# A minibinder against bacterial elongation factor P

The starting design was a 64-residue minibinder that laid its β-strands across a largely β-stranded patch of elongation factor P, a bacterial translation factor. All structures and binding outcomes described here were computed, not measured.

Target sequence: MVSASEIRVGQIIKLKGALWKVIEAEVKARTAQFSSHTYIKLQNLKTFHTMELRVSPEEKFEDVEVEQIEMDYLYTDGKNFYFMHPETYEQFEIPSSMIGEFKDFLKEGMKVKIEVYEGNPIGVVIPESVELKVVSTGSGIRGDSDATWKSATLENGMEILVPQFIKEGDIVKVSPRTKEYIERVSK

Starting design: GRERNAEIAKKLEERLQRKYPDSKVKVAIFYFPEGPIYVVYIRDPDGDLSIHHLNKEEALKILQ

The two are predicted to dock like this:
Amino acid sequence: MVSASEIRVGQIIKLKGALWKVIEAEVKARTAQFSSHTYIKLQNLKTFHTMELRVSPEEKFEDVEVEQIEMDYLYTDGKNFYFMHPETYEQFEIPSSMIGEFKDFLKEGMKVKIEVYEGNPIGVVIPESVELKVVSTGSGIRGDSDATWKSATLENGMEILVPQFIKEGDIVKVSPRTKEYIERVSK
Amino acid sequence: GRERNAEIAKKLEERLQRKYPDSKVKVAIFYFPEGPIYVVYIRDPDGDLSIHHLNKEEALKILQ
């Protein structure tokens, strides 16, 4: 149990039979009618719907500990994605809907953090960057090198814009969230 | 059926575990309309991981 005043952004709570991630939490200034109160904004981990609460700082919530377990990506049948726990070798089935667009960045053997509650996967932690090999680049158009980008095809089939200095064979960091080039990984 | 495919996966795991005694070998089986796929997971002591996908014919060749 945790009080509303102790709640932090990123914490997971159980409420009304569902798991919610705290995405905003702040104590509101006291008014003539009330002592201080706490504003909490929650996002449902499965539906992504948000809910806002205004409660006393003493209001109690059931916090849950969600394990983040790095697992090894094995295989997909297109509908489900299969992972192996690195210590127990148990296999976990994760539906495509839970993976979302991150599926395009998965490589066999890649370590992925899986959020697990009571033995069940409930989410996937999308990394800030994924390293991908450049398999080809387009011809750049001549111009100011600082302003000029060119197309690159990555090993997963994605096409992105990269700086002119990027060459075939380079490894680049790409954001799965924005699908944009971040930086070149040193050779 | 499934019982024979599971036996193949188990024999494949045992054979590869003996071949790579210092590594951790696991074989997972996945069923598709085209037949089973055997996913071979080999983790070396230094942490390097390799994953191989074998159809039934390839798996049986290794067991010969």
């Amino acid at each position: 149990m945790v009080s509303a005043s102790e709640i932090r952004v990123g914490q997971i709570i159980k409420l009304k039979g569902a798991l919610w991630k705290v995405i905003e939490a702040e104590v509101k200034a006291r008014t003539a009618q009330f002592s201080s109160h706490t504003y909490i904004k929650l996002q449902n981990l499965k539906t992504f719907h948000t809910m806002e609460l205004r409660v006393s700082p003493e209001e109690k919530f059931e916090d849950v500990e969600v394990e983040q377990i790095e697992m090894d990506y094995l295989y997909t049948d297109g509908k489900n994605f299969y992972f192996m726990h690195p210590e127990t070798y148990e296999q976990f089935e994760i539906p495509s809907s839970m993976i979302g667009e991150f599926k395009d960045f998965l490589k066999e053997g890649m370590k992925v953090k899986i959020e697990v509650y009571e033995g069940n996967p409930i989410g996937v932690v999308i990394p800030e960057s994924v390293e991908l090999k450049v398999v080809s680049t387009g011809s750049g158009i001549r111009g100011d090198s600082d302003a000029t980008w060119k197309s690159a095809t990555l090993e997963n089939g994605m096409e992105i814009l990269v700086p002119q200095f990027i060459k075939e064979g380079d490894i680049v960091k790409v954001s799965p969230r924005t699908k944009e080039y971040i930086e070149r990984v040193s050779k | 059926g499934r019982e024979r495919n599971a036996e193949i996966a188990k024999k494949l795991e045992e054979r590869l575990q003996r071949k790579y005694p210092d590594s951790k070998v696991k074989v997972a089986i996945f069923y598709f309309p085209e037949g089973p796929i055997y996913v071979v997971y080999i983790r070396d002591p230094d942490g390097d991981l390799s994953i191989h996908h074998l159809n039934k014919e390839e798996a049986l060749k290794i067991l010969q």

On the binder's third strand, Tyr41 hydrogen-bonded to target Asp72 and packed against Leu74, Met84 and Tyr89. Binder Phe32, Ile37 and Val39 gathered around target Tyr75, while Phe30 rested on Tyr82. On the binder's fourth strand, His53 hydrogen-bonded to target Glu108 and the Leu74 backbone. Throughout, residues numbered above 64 belong to the target.

## The central strands and their flanks

The first candidate combined Y41R and L49Y, and predicted binding suffered. Binder Tyr41 had supplied both a ring and a hydrogen bond, and Leu49 had lain against target Asp72 and Gly109. The variant could not be placed reliably. Arginine might pair with Asp72 but would probably cover the neighbouring hydrophobic residues poorly, although the bulkier Tyr49 could also have been responsible.

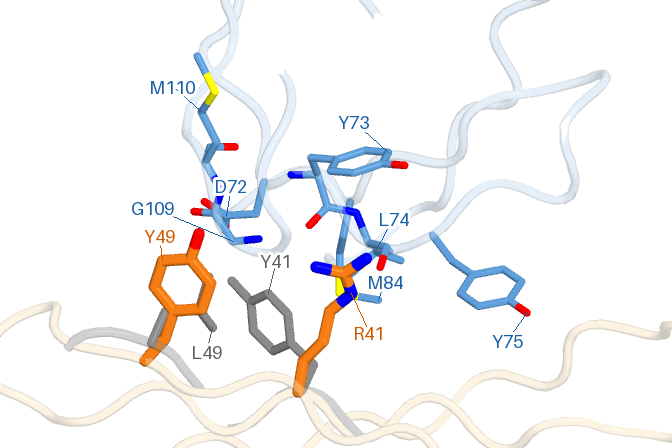
Y41R and L49Y laid onto the earlier design's pose near Asp72, Leu74, Met84 and Gly109, with old side chains gray, new ones orange and target residues blue. Only one of the repeated predictions is pictured each time, with dashes for its possible hydrogen bonds; the text follows the consensus of the predictions, so the two can differ.

With K11R and K24V, the modelled grip on the target tightened. Binder position 11, in the helix, made no lasting target contact as either residue, and Val24 packed on target Tyr89 as the lysine had. Valine's preference for β-strands may have helped, but the contacts did not explain the gain or separate the substitutions. This became the best design so far.

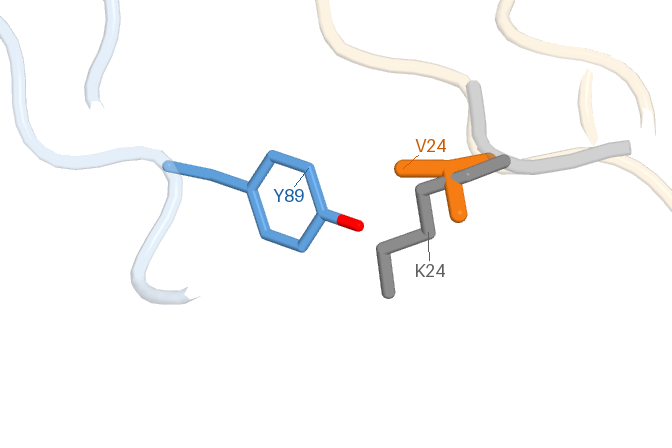
K24V beside target Tyr89.

Swapping in F30Y and I37V left an about equally good predicted binder. Phe30 had been lying against target Tyr75 and Tyr82; tyrosine kept Tyr82, lost Tyr75 and hydrogen-bonded to Gln91. The smaller Val37 still reached Tyr75. Packing may simply have been traded for a polar contact, and neither substitution was kept.

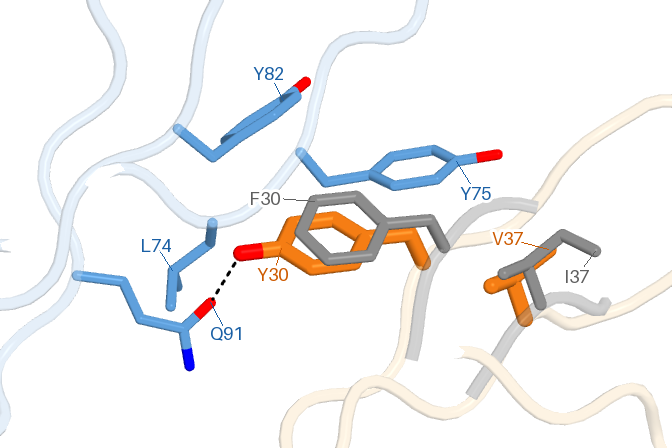
F30Y and I37V near target Tyr75, Tyr82 and Gln91.

The predicted consequence of Y41I was weakened binding. No dependable pose emerged, so the substitution was dropped. Isoleucine is hydrophobic and suits a strand, but it cannot hydrogen-bond to target Asp72 and lacks the ring that spanned Leu74, Met84 and Tyr89. Hydrophobicity alone was apparently insufficient here.

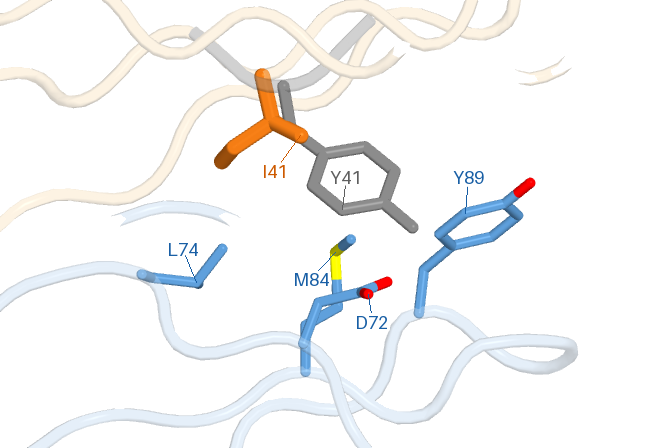
Y41I among target Asp72, Leu74, Met84 and Tyr89.

Computed binding after K26P was sharply reduced. Binder Lys26 had packed against target Met84 and Tyr89, presumably through its long aliphatic stem, and the proline variant found no convincing placement. Proline shortens that reach and removes a backbone NH within the first strand, so it may have damaged both the contact and the sheet.

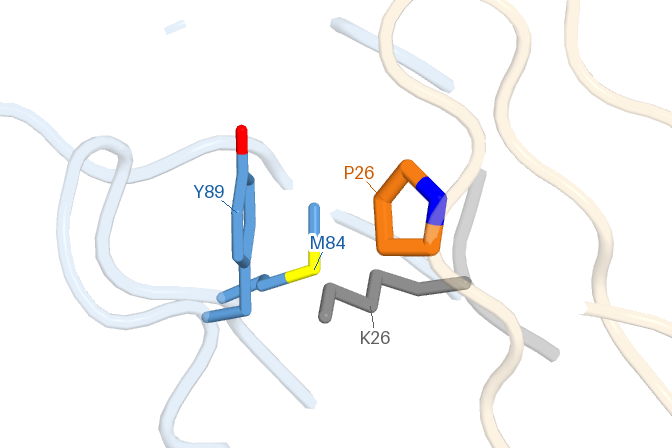
K26P beside target Met84 and Tyr89.

## Around target Tyr75

The variant carrying V24K and F30R showed greatly reduced predicted binding. Binder Val24 had touched target Tyr89, and Phe30 had sat against Tyr75 and Tyr82; afterwards the model gave no trustworthy pose. Since lysine at 24 merely restored the starting residue, the likelier cause was exchanging an aromatic ring for a flexible, charged chain.

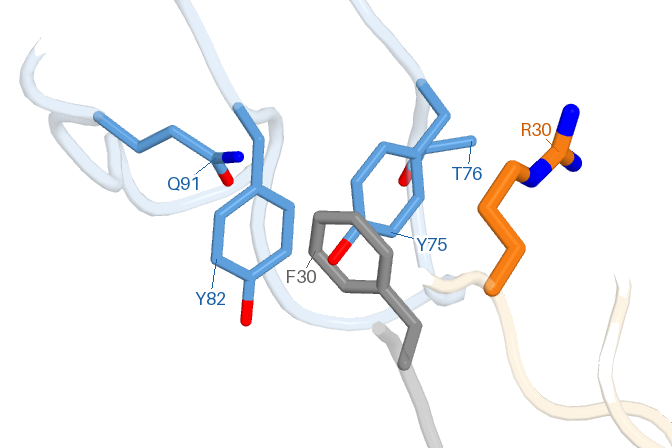
F30R near target Tyr75, Tyr82 and Gln91.

When F32W and Y41M were made together, predicted binding suffered badly. Binder Phe32 had reached from its loop to target Tyr75 and Asp77, but the variant's position was too uncertain to read contacts from. Methionine, like isoleucine, lacks the ring and hydroxyl of Tyr41, which could account for the loss, though the larger tryptophan may have added to it.

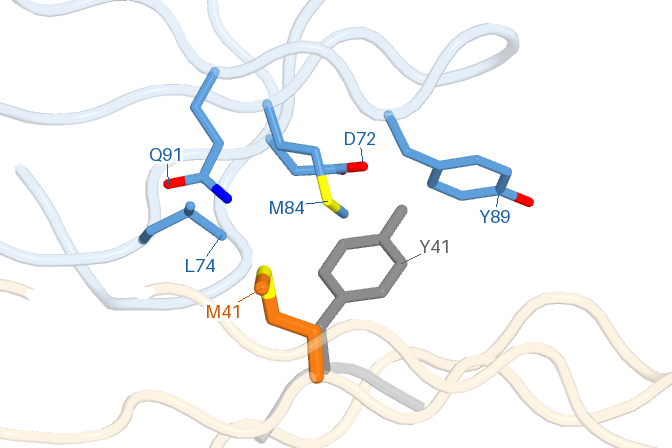
Y41M among target Asp72, Leu74, Met84 and Tyr89.

The modelled grip of the F32A and I37D variant loosened greatly. Both original binder side chains had leaned on target Tyr75, and without them no clear pose formed. Alanine removes most of a side chain, while aspartate, a poor strand former, puts a charge where an aromatic ring had been covered. Either could have contributed.

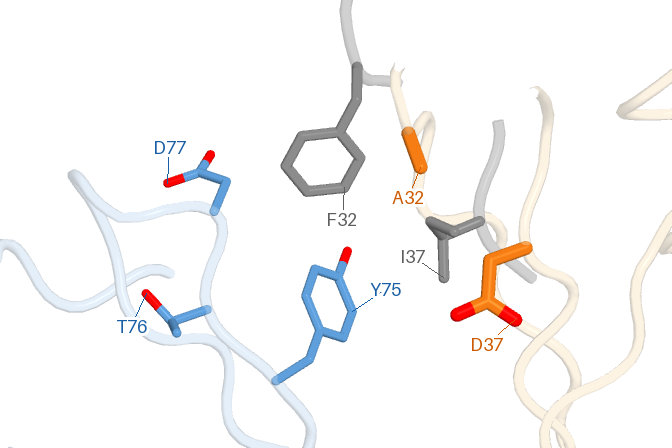
F32A and I37D near target Tyr75 and Asp77.

Swapping in I37Q alone gave a weaker predicted binder. Again the complex was poorly defined, where binder Ile37 had packed on target Tyr75. Taken with the valine and aspartate candidates, this suggested that position 37 preferred a nonpolar, β-branched residue. The K11R and K24V variant remained the best design so far.

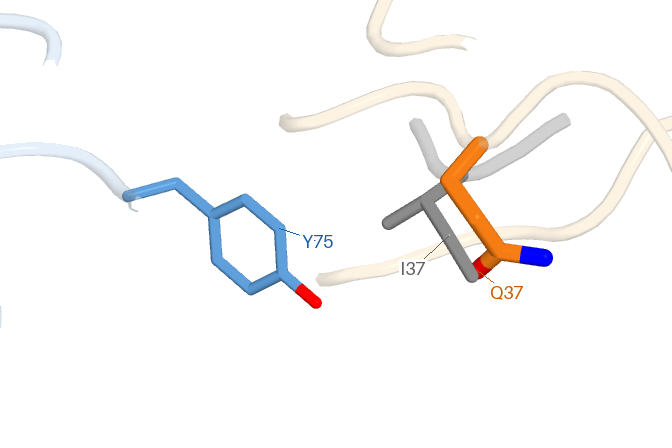
I37Q beside target Tyr75.

## The loops and the outer strands

A28P had the predicted consequence of strengthening binding, and it was carried forward. Binder Ala28 had only grazed target Gln91, whereas proline packed on both Gln91 and Met84, and binder Val39 gained contact with Leu74. Unlike position 26, this one lay in a loop, where the ring could plausibly add nonpolar surface and stiffen the backbone without interrupting a strand.

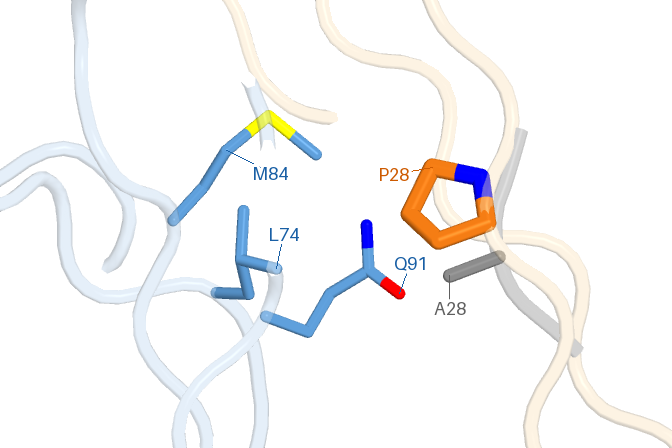
A28P near target Leu74, Met84 and Gln91.

Computed binding improved again after Y31E and I51L, and both were kept. Neither tyrosine nor glutamate at binder position 31 engaged the target consistently, and Leu51 met the same Leu74, Glu108 and Gly109 as isoleucine had. Elsewhere, binder Pro28 lost Met84, Val39 lost Tyr75 and Tyr41 lost Tyr89. These contacts did not account for the gain, and neither substitution could be credited alone.

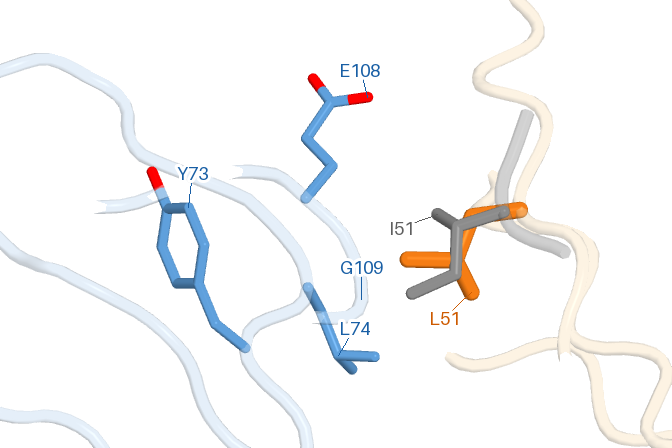
I51L against target Leu74, Glu108 and Gly109.

The V24K variant showed essentially unchanged predicted binding and was set aside. Lysine packed on target Tyr89 just as valine did, while binder Phe30 picked up Gln91 and Phe32 picked up Tyr82. Position 24 thus seemed tolerant, at least in this background. That strengthened the suspicion that F30R had caused the earlier large loss, and cautioned against crediting valine for the earlier gain.

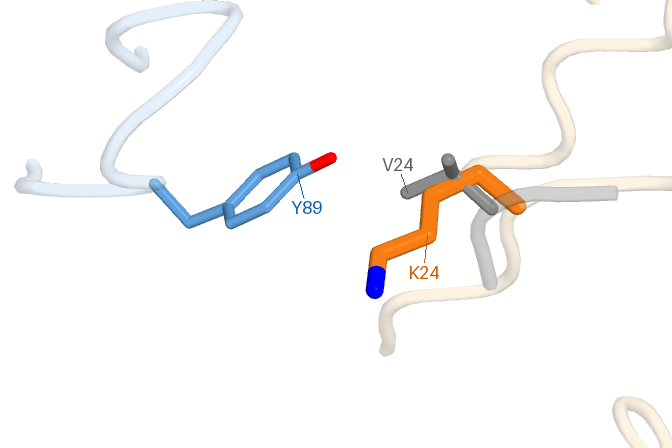
V24K beside target Tyr89.

As for F32T, predicted binding improved, making this the best design so far. Binder Phe32 had packed on target Tyr75 and Asp77, while threonine only brushed Tyr75. However, binder Phe30 now packed on Tyr75, Pro28 regained Met84 and Tyr41 regained Tyr89. Removing the bulky loop residue may have let the rest of the face settle more closely.

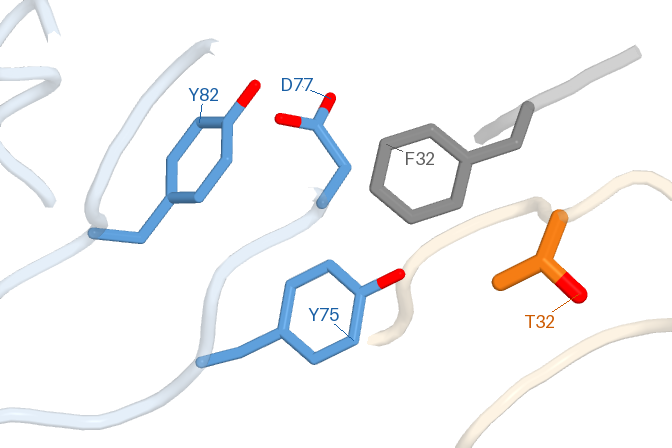
F32T near target Tyr75, Asp77 and Tyr82.

With P28A and T32E, the modelled grip neither tightened nor loosened appreciably. Alanine gave up the proline's contact with target Met84 and only skimmed Gln91, but binder Glu32 packed against Tyr75 and hydrogen-bonded to it. Binder Val39 also regained Tyr75, while Leu51 lost Gly109. The gains and losses may have cancelled, and the pair was not retained.

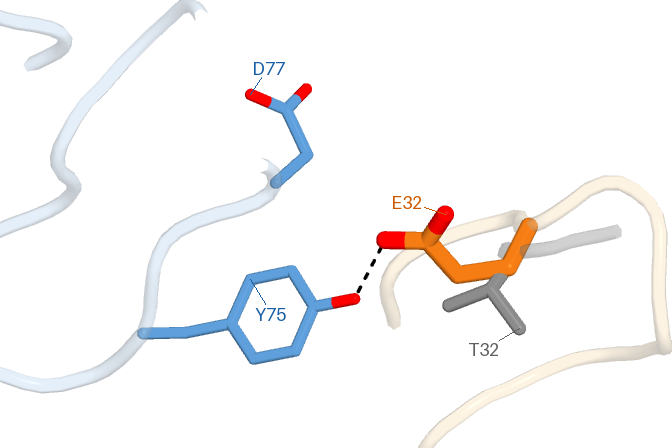
T32E near target Tyr75 and Asp77.

Swapping in P28L and V39Y produced a much weaker predicted binder. Leu28 still touched target Met84, but Tyr39 packed on Tyr75 in place of valine's contact with Leu74. Binder Phe30 lost Tyr82, Leu51 lost Gly109, and His53 lost its hydrogen bond to the Leu74 backbone. A large ring at the centre may have wedged the surfaces apart, although losing the proline could also have mattered.

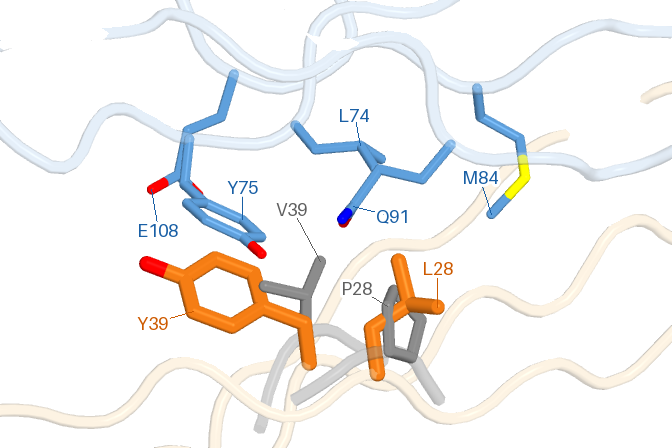
P28L and V39Y near target Leu74, Tyr75 and Met84.

## The interface as a whole

The best design overall was the F32T candidate, which also carried K11R, K24V, A28P, Y31E and I51L. Its interface was modelled with confidence, and its predicted binding was far better than that of the starting design.

Final design: GRERNAEIAKRLEERLQRKYPDSVVKVPIFETPEGPIYVVYIRDPDGDLSLHHLNKEEALKILQ

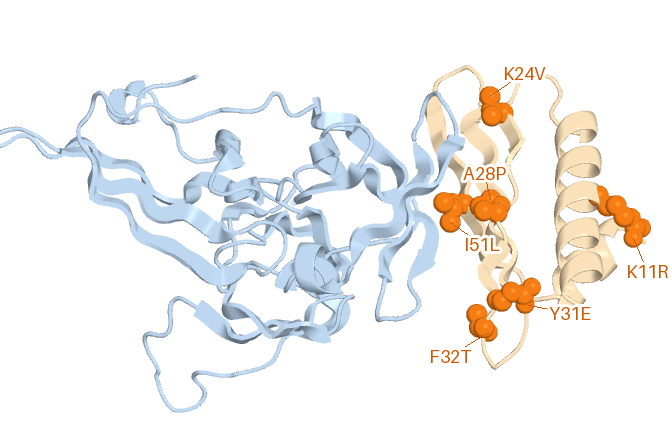
The final complex, with the target pale blue, the binder pale orange and side chains that differ from the start as orange spheres.

The predictions favored a tyrosine at binder position 41, hydrogen-bonded to target Asp72 and covering Leu74, Met84 and Tyr89, together with an aromatic ring at 30 against Tyr75 and Tyr82. Around these they favored Lys26 and Pro28 on Met84, a compact Val39 on Leu74, and threonine over phenylalanine at 32. Position 24 accepted valine or lysine.

Along the edge, binder Leu49 and Leu51 covered target Gly109, and His53 bonded to Glu108 and the Leu74 backbone. Binder Arg43 formed a salt bridge with Asp72 despite lying near the like charge of Lys111. Neither Arg43 nor His53 was varied, so their importance was inferred from the model alone.

The predictions argued against replacing Tyr41, putting proline at strand position 26, or making 37 polar, even though Ile37 was not among the final contacts. Less certainly, because each came with another substitution, they also disfavored arginine at 30 and a bulky ring at 39.